Antibody mutants against a Microvirus nonstructural protein

The target is a nonstructural protein from Microvirus sp., a small virus that infects bacteria, and the sequence below may be only one domain of it. The binder is an antibody Fv, a heavy-chain and a light-chain variable domain. Residues are numbered straight along each chain as shown, not by an antibody scheme.

Target sequence: MKKLYAIIDTASTLIIGGVHVFAHDAAAIRFFGDLVGDPQTMMGRHPNDHNLLALASLDEETGELLTDGCPSVVVTGAALKASQQQAQEQAERSNG

Starting design: VH: DVHLQESGPGLVKPSQSLSLTCYVTGYSITSNSIWTWIRQFPGNKLEWMGYIAYKGITRYNPSLKNRISITRDTSKNQFFLKLNSVTAEDTASYYCAAFPFDIPDLLVYWGQGTTLTVSS VL: QIVLTQSPAIMSASPGEKVTLTCSASSTDVDLVVYWYQQKPGSSPKLWIYSTSILASGVPARFSGSGSGTSYSLTISSLEAEDGASYFCHQKHNFRWTFGGGTKLEIK

The two are predicted to dock like this:
């Protein structure tokens, strides 16, 4: 079973970029987190304007797409950025 | 602002069915959410029973799938649990909970729980 | 299904101590996304940590979550008296939700 993900621009309510396929939410969160943590990306410059969505699950044996009726927010860019900043601050205090 | 409250009979005889209602206020059950039943046994163990999602899609714990039914009445903003053929093993506190799709997991809402005892 | 195991079932610690609660998953081919709930007696569970490491709103910064593969943890960097509660881990992989058996954290 794989899952399909996308990044949504919350201001426009439109999906930006492509659909991403990962085996699990953890991989998708890591992918999105790398974008949120990169100041050269739109997600890194505007984390409050971007969320990670899970669109559907793909049954790889049958090709069936399975949903709970609509996409769900896996994590917001704002929350993920705040978590990264807190982890950075904790690491700096431990070294200081 | 969002509130969930369970209601049910408190006591059910073995082999009968239990029926619980979750009353939802401050949020529409037609909104993008997962409307969930979870129970907590004596000894504190939690078990996911199942949910009814946006547009009425249901998913059940396979251990209960032959006995469980989750339904909703959108006009009353309520959803329901029915569990057939109960035994003493079904004695637990029953919670309803909402997992909104369009809001971060920060806004998961639980009811207060209601205790249901299966006894002769 | 993925079985979550929390040991020990009961843990005691004093204020100011660092406490780590563990959650072990049955074998899986992928990392899980783990959720943590705090429950005080007479109350329903409250979401405490989601997406393995993100604190829920209002959760004190002394809490953290981490893990990958089959090993996940919730850490309290400096225990406070108000942290006494039961803590449950939870996962939602493949439309089948499971909870750990919980760890009751008692304050000495």
């Amino acid at each position: 079973m794989k899952k399909l993900y996308a990044i949504i621009d919350t201001a426009s309510t439109l999906i930006i970029g492509g659909v991403h396929v990962f085996a699990h939410d953890a991989a998708a969160i890591r992918f999105f987190g790398d974008l949120v943590g990169d100041p050269q990306t739109m997600m890194g410059r505007h984390p409050n304007d971007h969320n990670l969505l899970a669109l559907a699950s793909l049954d790889e044996e049958t090709g069936e797409l399975l949903t709970d009726g609509c996409p769900s927010v896996v994590v917001t860019g704002a929350a993920l950025k705040a978590s990264q900043q807190q982890a950075q601050e904790q690491a700096e205090r431990s070294n200081g | 602002d969002v509130h969930l409250q369970e209601s049910g009979p408190g006591l059910v005889k073995p082999s009968q069915s239990l029926s619980l209602t979750c009353y939802v206020t401050g949020y529409s059950i037609t909104s993008n959410s997962i409307w969930t039943w979870i129970r907590q046994f004596p000894g504190n163990k939690l078990e996911w029973m199942g949910y009814i999602a946006y547009k009425g899609i249901t998913r059940y714990n396979p251990s209960l799938k032959n006995r469980i039914s989750i339904t909703r009445d959108t006009s009353k903003n309520q959803f329901f649990l029915k569990l057939n053929s109960v035994t003493a093993e079904d004695t637990a506190s029953y919670y309803c909970a909402a997992f909104p799709f369009d809001i971060p997991d920060l806004l998961v809402y639980w009811g207060q729980g209601t205790t249901l005892t299966v006894s002769s | 299904q993925i079985v979550l195991t929390q040991s020990p079932a009961i843990m005691s610690a004093s204020p100011g101590e660092k406490v780590t609660l563990t959650c072990s998953a049955s074998s899986t081919d992928v990392d899980l996304v783990v959720y943590w709930y705090q429950q005080k007696p007479g109350s329903s569970p409250k979401l405490w940590i989601y997406s393995t490491s993100i604190l829920a709103s209002g959760v004190p910064a002394r809490f953290s979550g981490s893990g990958s593969g089959t090993s996940y943890s919730l850490t309290i960097s400096s225990l406070e008296a108000e942290d006494g509660a039961s803590y449950f881990c939870h996962q939602k992989h493949n439309f089948r939700w499971t909870f750990g058996g919980g760890t009751k954290l008692e304050i000495k």

The site on the target combines a loop, T67 to P71, with the neighboring strand, S72 to T76, and two helices, one around D25 to R30 and one around A79 to Q86. In the starting model, the heavy chain covers the loop and strand, where the target's D68 offers a negative charge and C70 a small greasy surface. The light chain sits mostly against the helices. Both the structures and the effects on binding described here come from computer prediction, and none has been measured in a laboratory.

The first mutant carries heavy-chain F101->L, in CDR-H3. The predicted effect of F101->L on binding, judged against the starting design, is an improvement. F101 lies against the target's D68, C70 and S72, and its backbone pairs with the backbone of V73. L101 keeps everything except the contact with D68, which heavy-chain I34 now touches. A likely reason is that leucine is greasy enough for C70 without placing a bulky ring beside a charge. L101 is carried forward into the new parent.

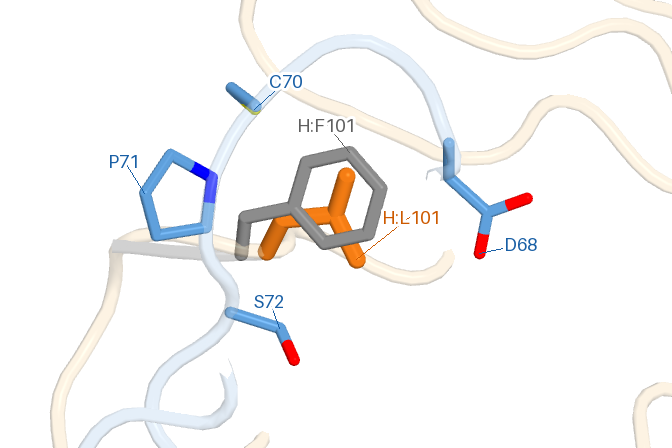
Close-up of heavy-chain F101->L with target residues D68, C70, P71 and S72; the old side chain is gray, the new one orange and the target blue. Dashes in these pictures mark polar contacts in a single prediction; a bond that most other predictions lack is treated as absent in the text.

The next mutant pairs heavy-chain L101->F with heavy-chain L106->F, both in CDR-H3. For this binder, the pair is predicted to hinder binding severely. F101 holds the same target neighbors as L101, C70 and S72, and residue 106 only grazes V73 before and after. Undoing the leucine at 101 would be expected to cost something, but the contacts do not explain so large a loss, and the pair cannot be split here. The parent stays.

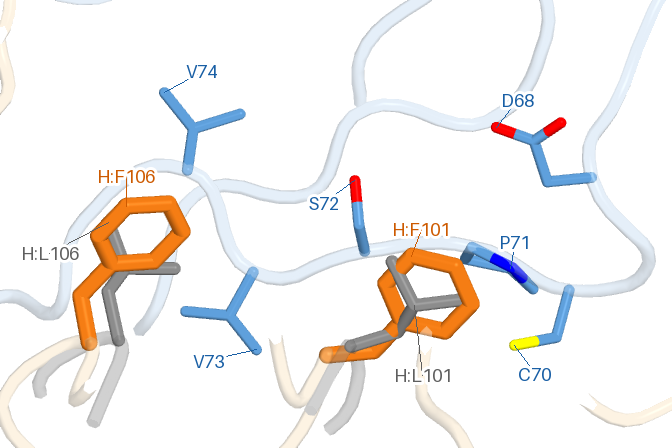
Close-up of heavy-chain L101->F and L106->F with target residues D68, C70, P71, S72, V73 and V74.

Two heavy-chain mutations follow together: N32->F in CDR-H1 and Y54->M in CDR-H2. Modeling suggests that, upon this double change, the binder loses much of its affinity for the target. In the parent, N32 rests on C70 and Y54 covers G69 and C70. With both replaced, the model no longer settles on a reliable placement, so there are no new contacts to read. Losing the flat, aromatic tyrosine from the loop may be part of the cause, but this mutant alone cannot say which mutation matters. Neither is kept.

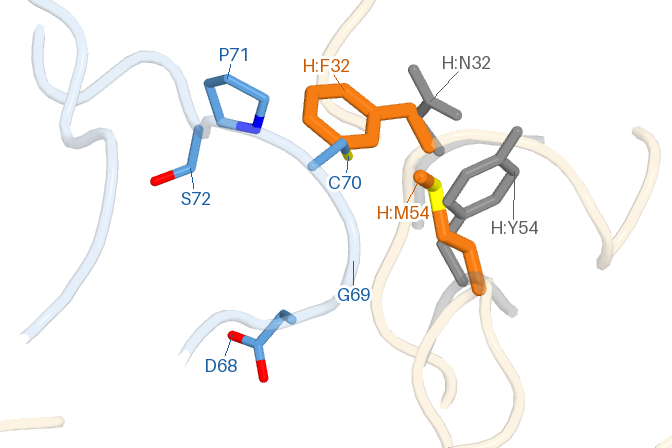
Close-up of heavy-chain Y54->M and N32->F, laid onto the earlier design's pose, with target residues D68, G69, C70, P71 and S72.

Heavy-chain L101->S returns to the same CDR-H3 position. The predicted effect of L101->S on binding, judged against the parent, is a reduction. S101 still touches S72 and keeps the backbone pairing with V73, but contact with C70 disappears. N32 also lets go of C70, and Y54 of G69. Serine is probably too small and polar to fill the greasy spot that leucine occupies. L101 remains in the parent.

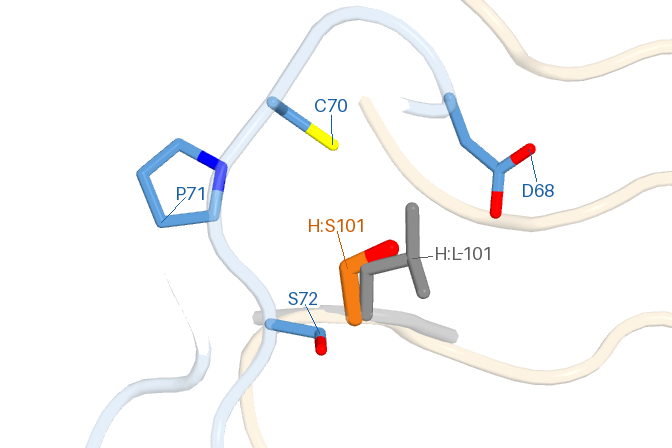
Close-up of heavy-chain L101->S with target residues D68, C70, P71 and S72.

On the light chain, V33->M changes a CDR-L1 residue that faces a target helix. For this binder, V33->M is predicted to hinder binding. V33 touches the target's D25 and A26; M33 keeps both and reaches I29 as well. The extra contact does not pay off, perhaps because the longer side chain is a tight fit against the helix. The parent keeps V33.

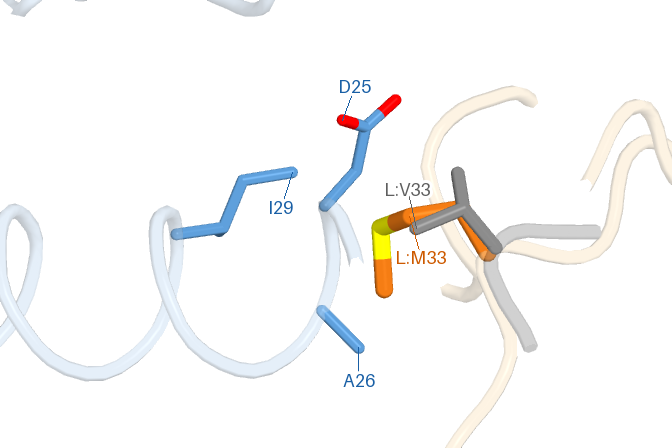
Close-up of light-chain V33->M with target residues D25, A26 and I29.

Heavy-chain R59->L, in CDR-H2, is tried with heavy-chain D105->A, in CDR-H3. Modeling suggests that, upon these two mutations, the binder loses a great deal of affinity for the target. R59 forms a salt bridge with D68 and a side-chain hydrogen bond to the backbone of T67, whereas D105 only brushes T76. No dependable pose remains for the mutant. Leucine has no charge to answer D68, which probably accounts for much of the damage, although D105->A is not tested apart from it. Both changes are dropped.

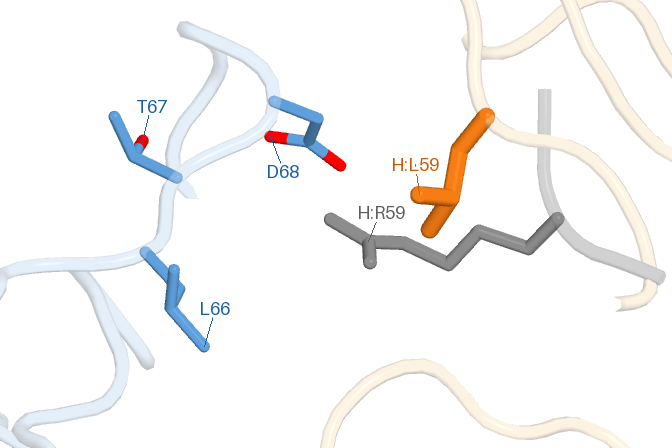
Close-up of heavy-chain R59->L with target residues L66, T67 and D68.

The same arginine changes again in a mutant with heavy-chain N32->H and R59->Y. The predicted effect of this pair on binding, judged against the parent, is a large reduction. The parent's N32 contact with C70 and R59 contacts with T67 and D68 can no longer be placed with any confidence. Tyrosine is polar and can hydrogen bond, but it lacks arginine's positive charge, a plausible reason for the loss. The share owed to H32 is unknown. The parent is unchanged.

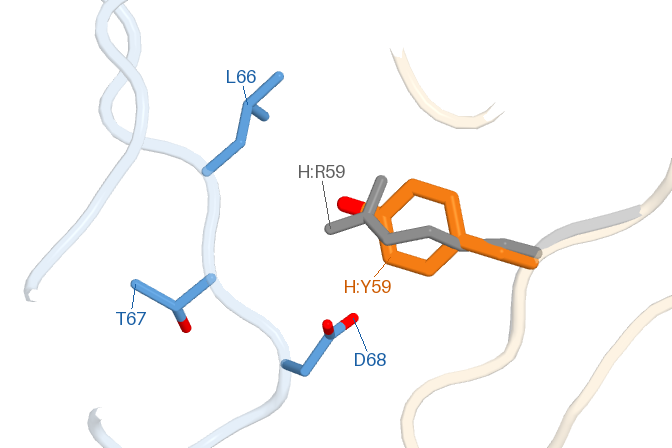
Close-up of heavy-chain R59->Y, laid onto the earlier design's pose, with target residues L66, T67 and D68.

Light-chain S53->F is a CDR-L2 mutation beside the target's second helix. For this binder, S53->F is predicted to help binding. S53 offers only a hydrogen bond from its backbone to S83. F53 gives that up and instead lies against I29, L80 and S83, bridging both helices. The large aromatic ring probably covers greasy surface that serine leaves exposed. F53 joins L101 in the new parent.

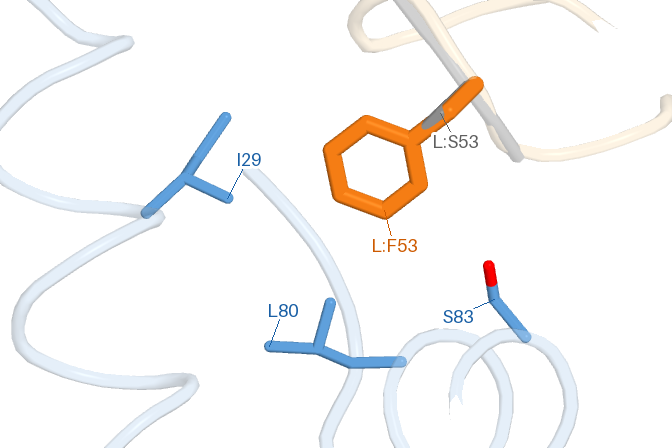
Close-up of light-chain S53->F with target residues I29, L80 and S83.

Heavy-chain N32->F now appears by itself. Modeling suggests that, upon N32->F, the binder retains its affinity for the target, with no clear change. Both N32 and F32 rest on C70, so the larger ring finds no new partner, which may be why nothing is gained. The result also shifts suspicion for the earlier double mutant toward Y54->M, though the parent has since changed. N32 stays.

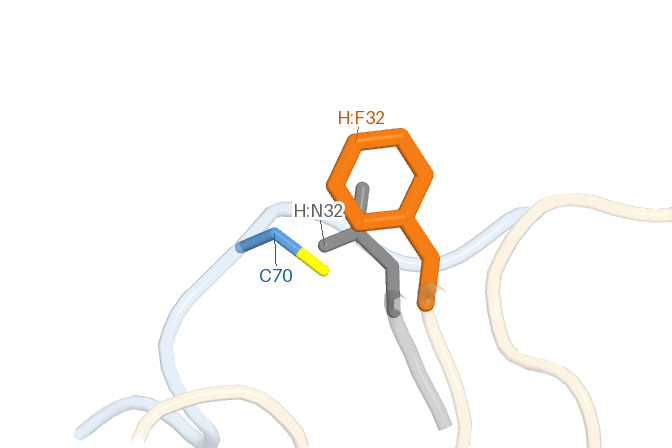
Close-up of heavy-chain N32->F with target residue C70.

Heavy-chain A53->S adds a hydroxyl group in CDR-H2. The predicted effect of A53->S on binding, judged against the parent, is neutral. A53 touches D68; S53 does too, and its side chain adds a hydrogen bond to the D68 backbone. Such a bond may bring little net gain if it merely replaces one with water. The parent keeps A53.

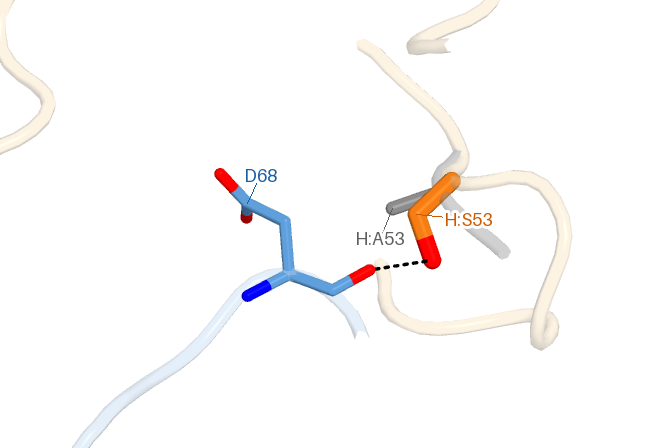
Close-up of heavy-chain A53->S with target residue D68.

Next come heavy-chain I34->K, in CDR-H1, and heavy-chain L106->F, in CDR-H3. For this binder, the pair is predicted to be binding-neutral. I34 sits against D68, while K34 scarcely meets it, so the opposite charges seem to gain little from each other. L106 grazes V73 and V74, and F106 has no lasting contact. Light-chain I54 also loses V75. Any opposing effects of the two mutations remain hidden, and neither is adopted.

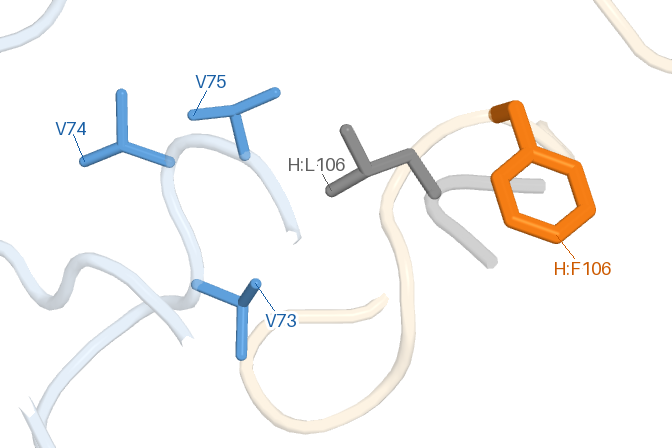
Close-up of heavy-chain L106->F with target residues V73, V74 and V75.

Heavy-chain L101->I swaps one greasy side chain for another of the same size. Modeling suggests that, upon L101->I, the binder retains its affinity for the target. I101 preserves the contacts with C70 and S72 and the backbone pairing with V73. The similar size and greasiness fit the lack of change. L101 is retained.

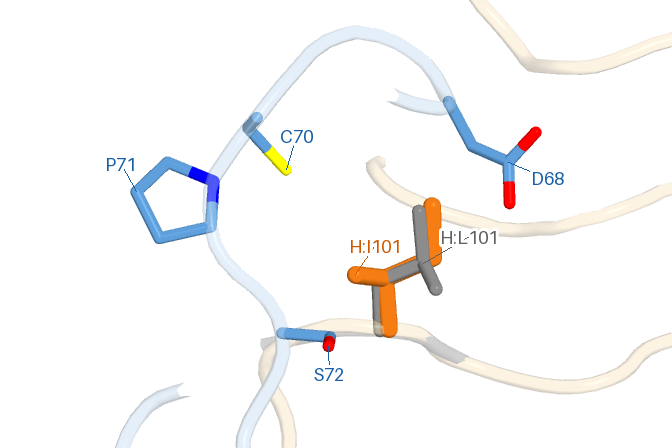
Close-up of heavy-chain L101->I with target residues D68, C70, P71 and S72.

Heavy-chain I57->T, in CDR-H2, is combined with light-chain I54->V, in CDR-L2. The predicted effect of this pair on binding, judged against the parent, is a reduction. I57 leans on D68, but T57 has no steady contact. I54 sits on V75, A79 and L80, while the shorter V54 only skims V75, A79 and S83. Both mutations trim greasy bulk, a reasonable explanation, but their shares cannot be separated. The parent keeps both isoleucines.

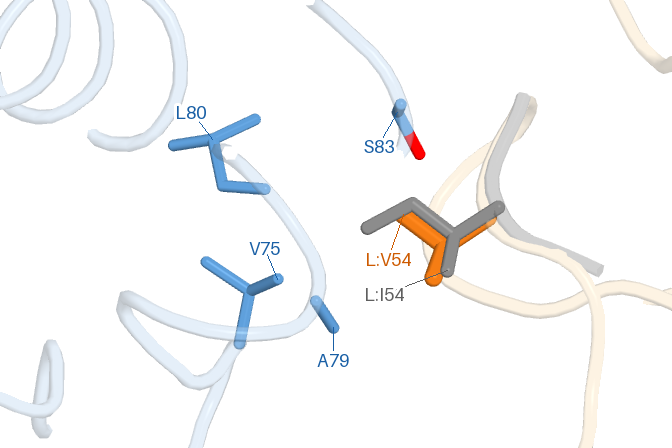
Close-up of light-chain I54->V with target residues V75, A79, L80 and S83.

Heavy-chain I103->S, in CDR-H3, comes with light-chain V33->T, in CDR-L1. For this binder, the pair is predicted to help binding. Yet the listed contacts hold still: residue 103 just grazes V73 either way, and both V33 and T33 touch D25 and A26. Threonine is close to valine in size but more polar, which may suit a spot beside the charged D25. The contacts do not show which mutation helps, and both enter the new parent.

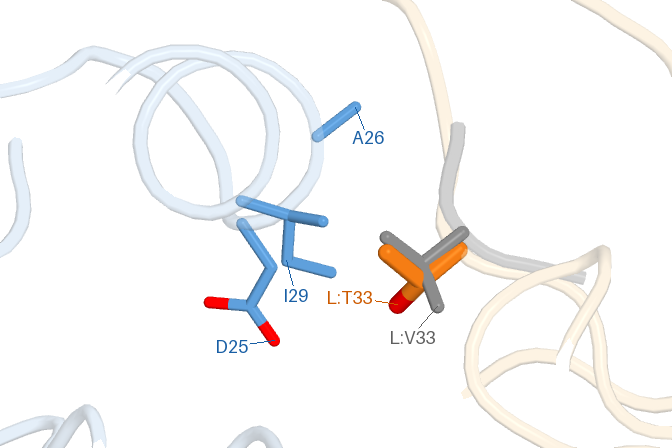
Close-up of light-chain V33->T with target residues D25, A26 and I29.

Heavy-chain P104->E puts an acidic side chain at the tip of CDR-H3. Modeling suggests that, upon P104->E, the binder retains its affinity for the target. P104 only skims T76, whereas E104 packs against it and hydrogen bonds to N51; heavy-chain L101 also picks up D68. These additions look favorable, so the contacts do not explain why the prediction stays flat. P104 is kept.

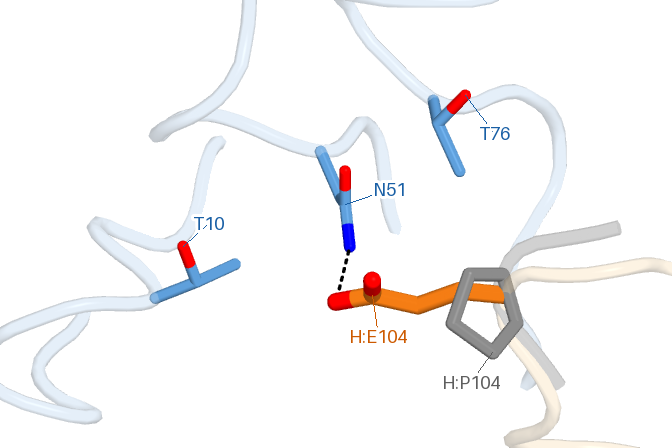
Close-up of heavy-chain P104->E with target residues T10, N51 and T76.

The best design overall is therefore the parent carrying heavy-chain F101->L and I103->S with light-chain S53->F and V33->T. It is predicted to bind far better than the starting design, though the modeled interface earns only moderate confidence.

Final design: VH: DVHLQESGPGLVKPSQSLSLTCYVTGYSITSNSIWTWIRQFPGNKLEWMGYIAYKGITRYNPSLKNRISITRDTSKNQFFLKLNSVTAEDTASYYCAAFPLDSPDLLVYWGQGTTLTVSS VL: QIVLTQSPAIMSASPGEKVTLTCSASSTDVDLTVYWYQQKPGSSPKLWIYSTFILASGVPARFSGSGSGTSYSLTISSLEAEDGASYFCHQKHNFRWTFGGGTKLEIK

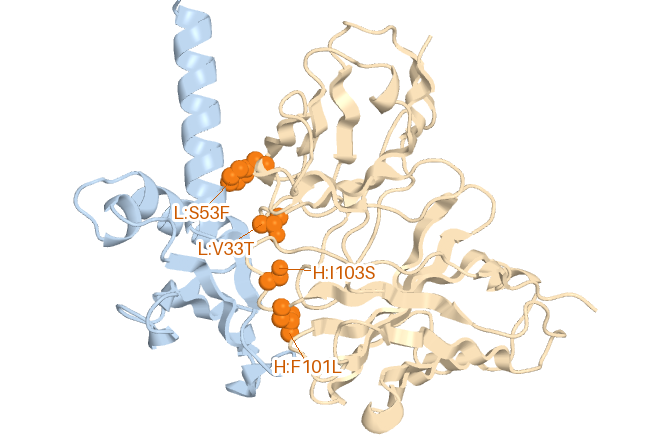
The whole final complex, with the target pale blue, the binder pale orange and the side chains that differ from the start shown as orange spheres.

What does this target want from a binder? The predictions favor a positive charge facing D68, supplied by heavy-chain R59. Leucine and tyrosine there both accompany severe losses, though each came with a second mutation. They also favor keeping the aromatic Y54 over G69 and C70, a lesson inferred from a double mutant. At heavy-chain 101, a mid-sized greasy residue does best: leucine and isoleucine look equal, phenylalanine less good and serine too small.

On the light chain, position 53 favors a large aromatic side chain across the two helices. Position 33 favors something compact, since methionine hurts while threonine is at least compatible with a gain. Keeping isoleucine at heavy-chain 57 and light-chain 54 looks prudent, though they were trimmed only together. Heavy-chain 32, 53 and 104 tolerate the single changes to phenylalanine, serine and glutamate without clear benefit. The pattern to avoid is losing the charge opposite D68 or the greasy cover over C70, and an added contact alone is no promise of tighter predicted binding.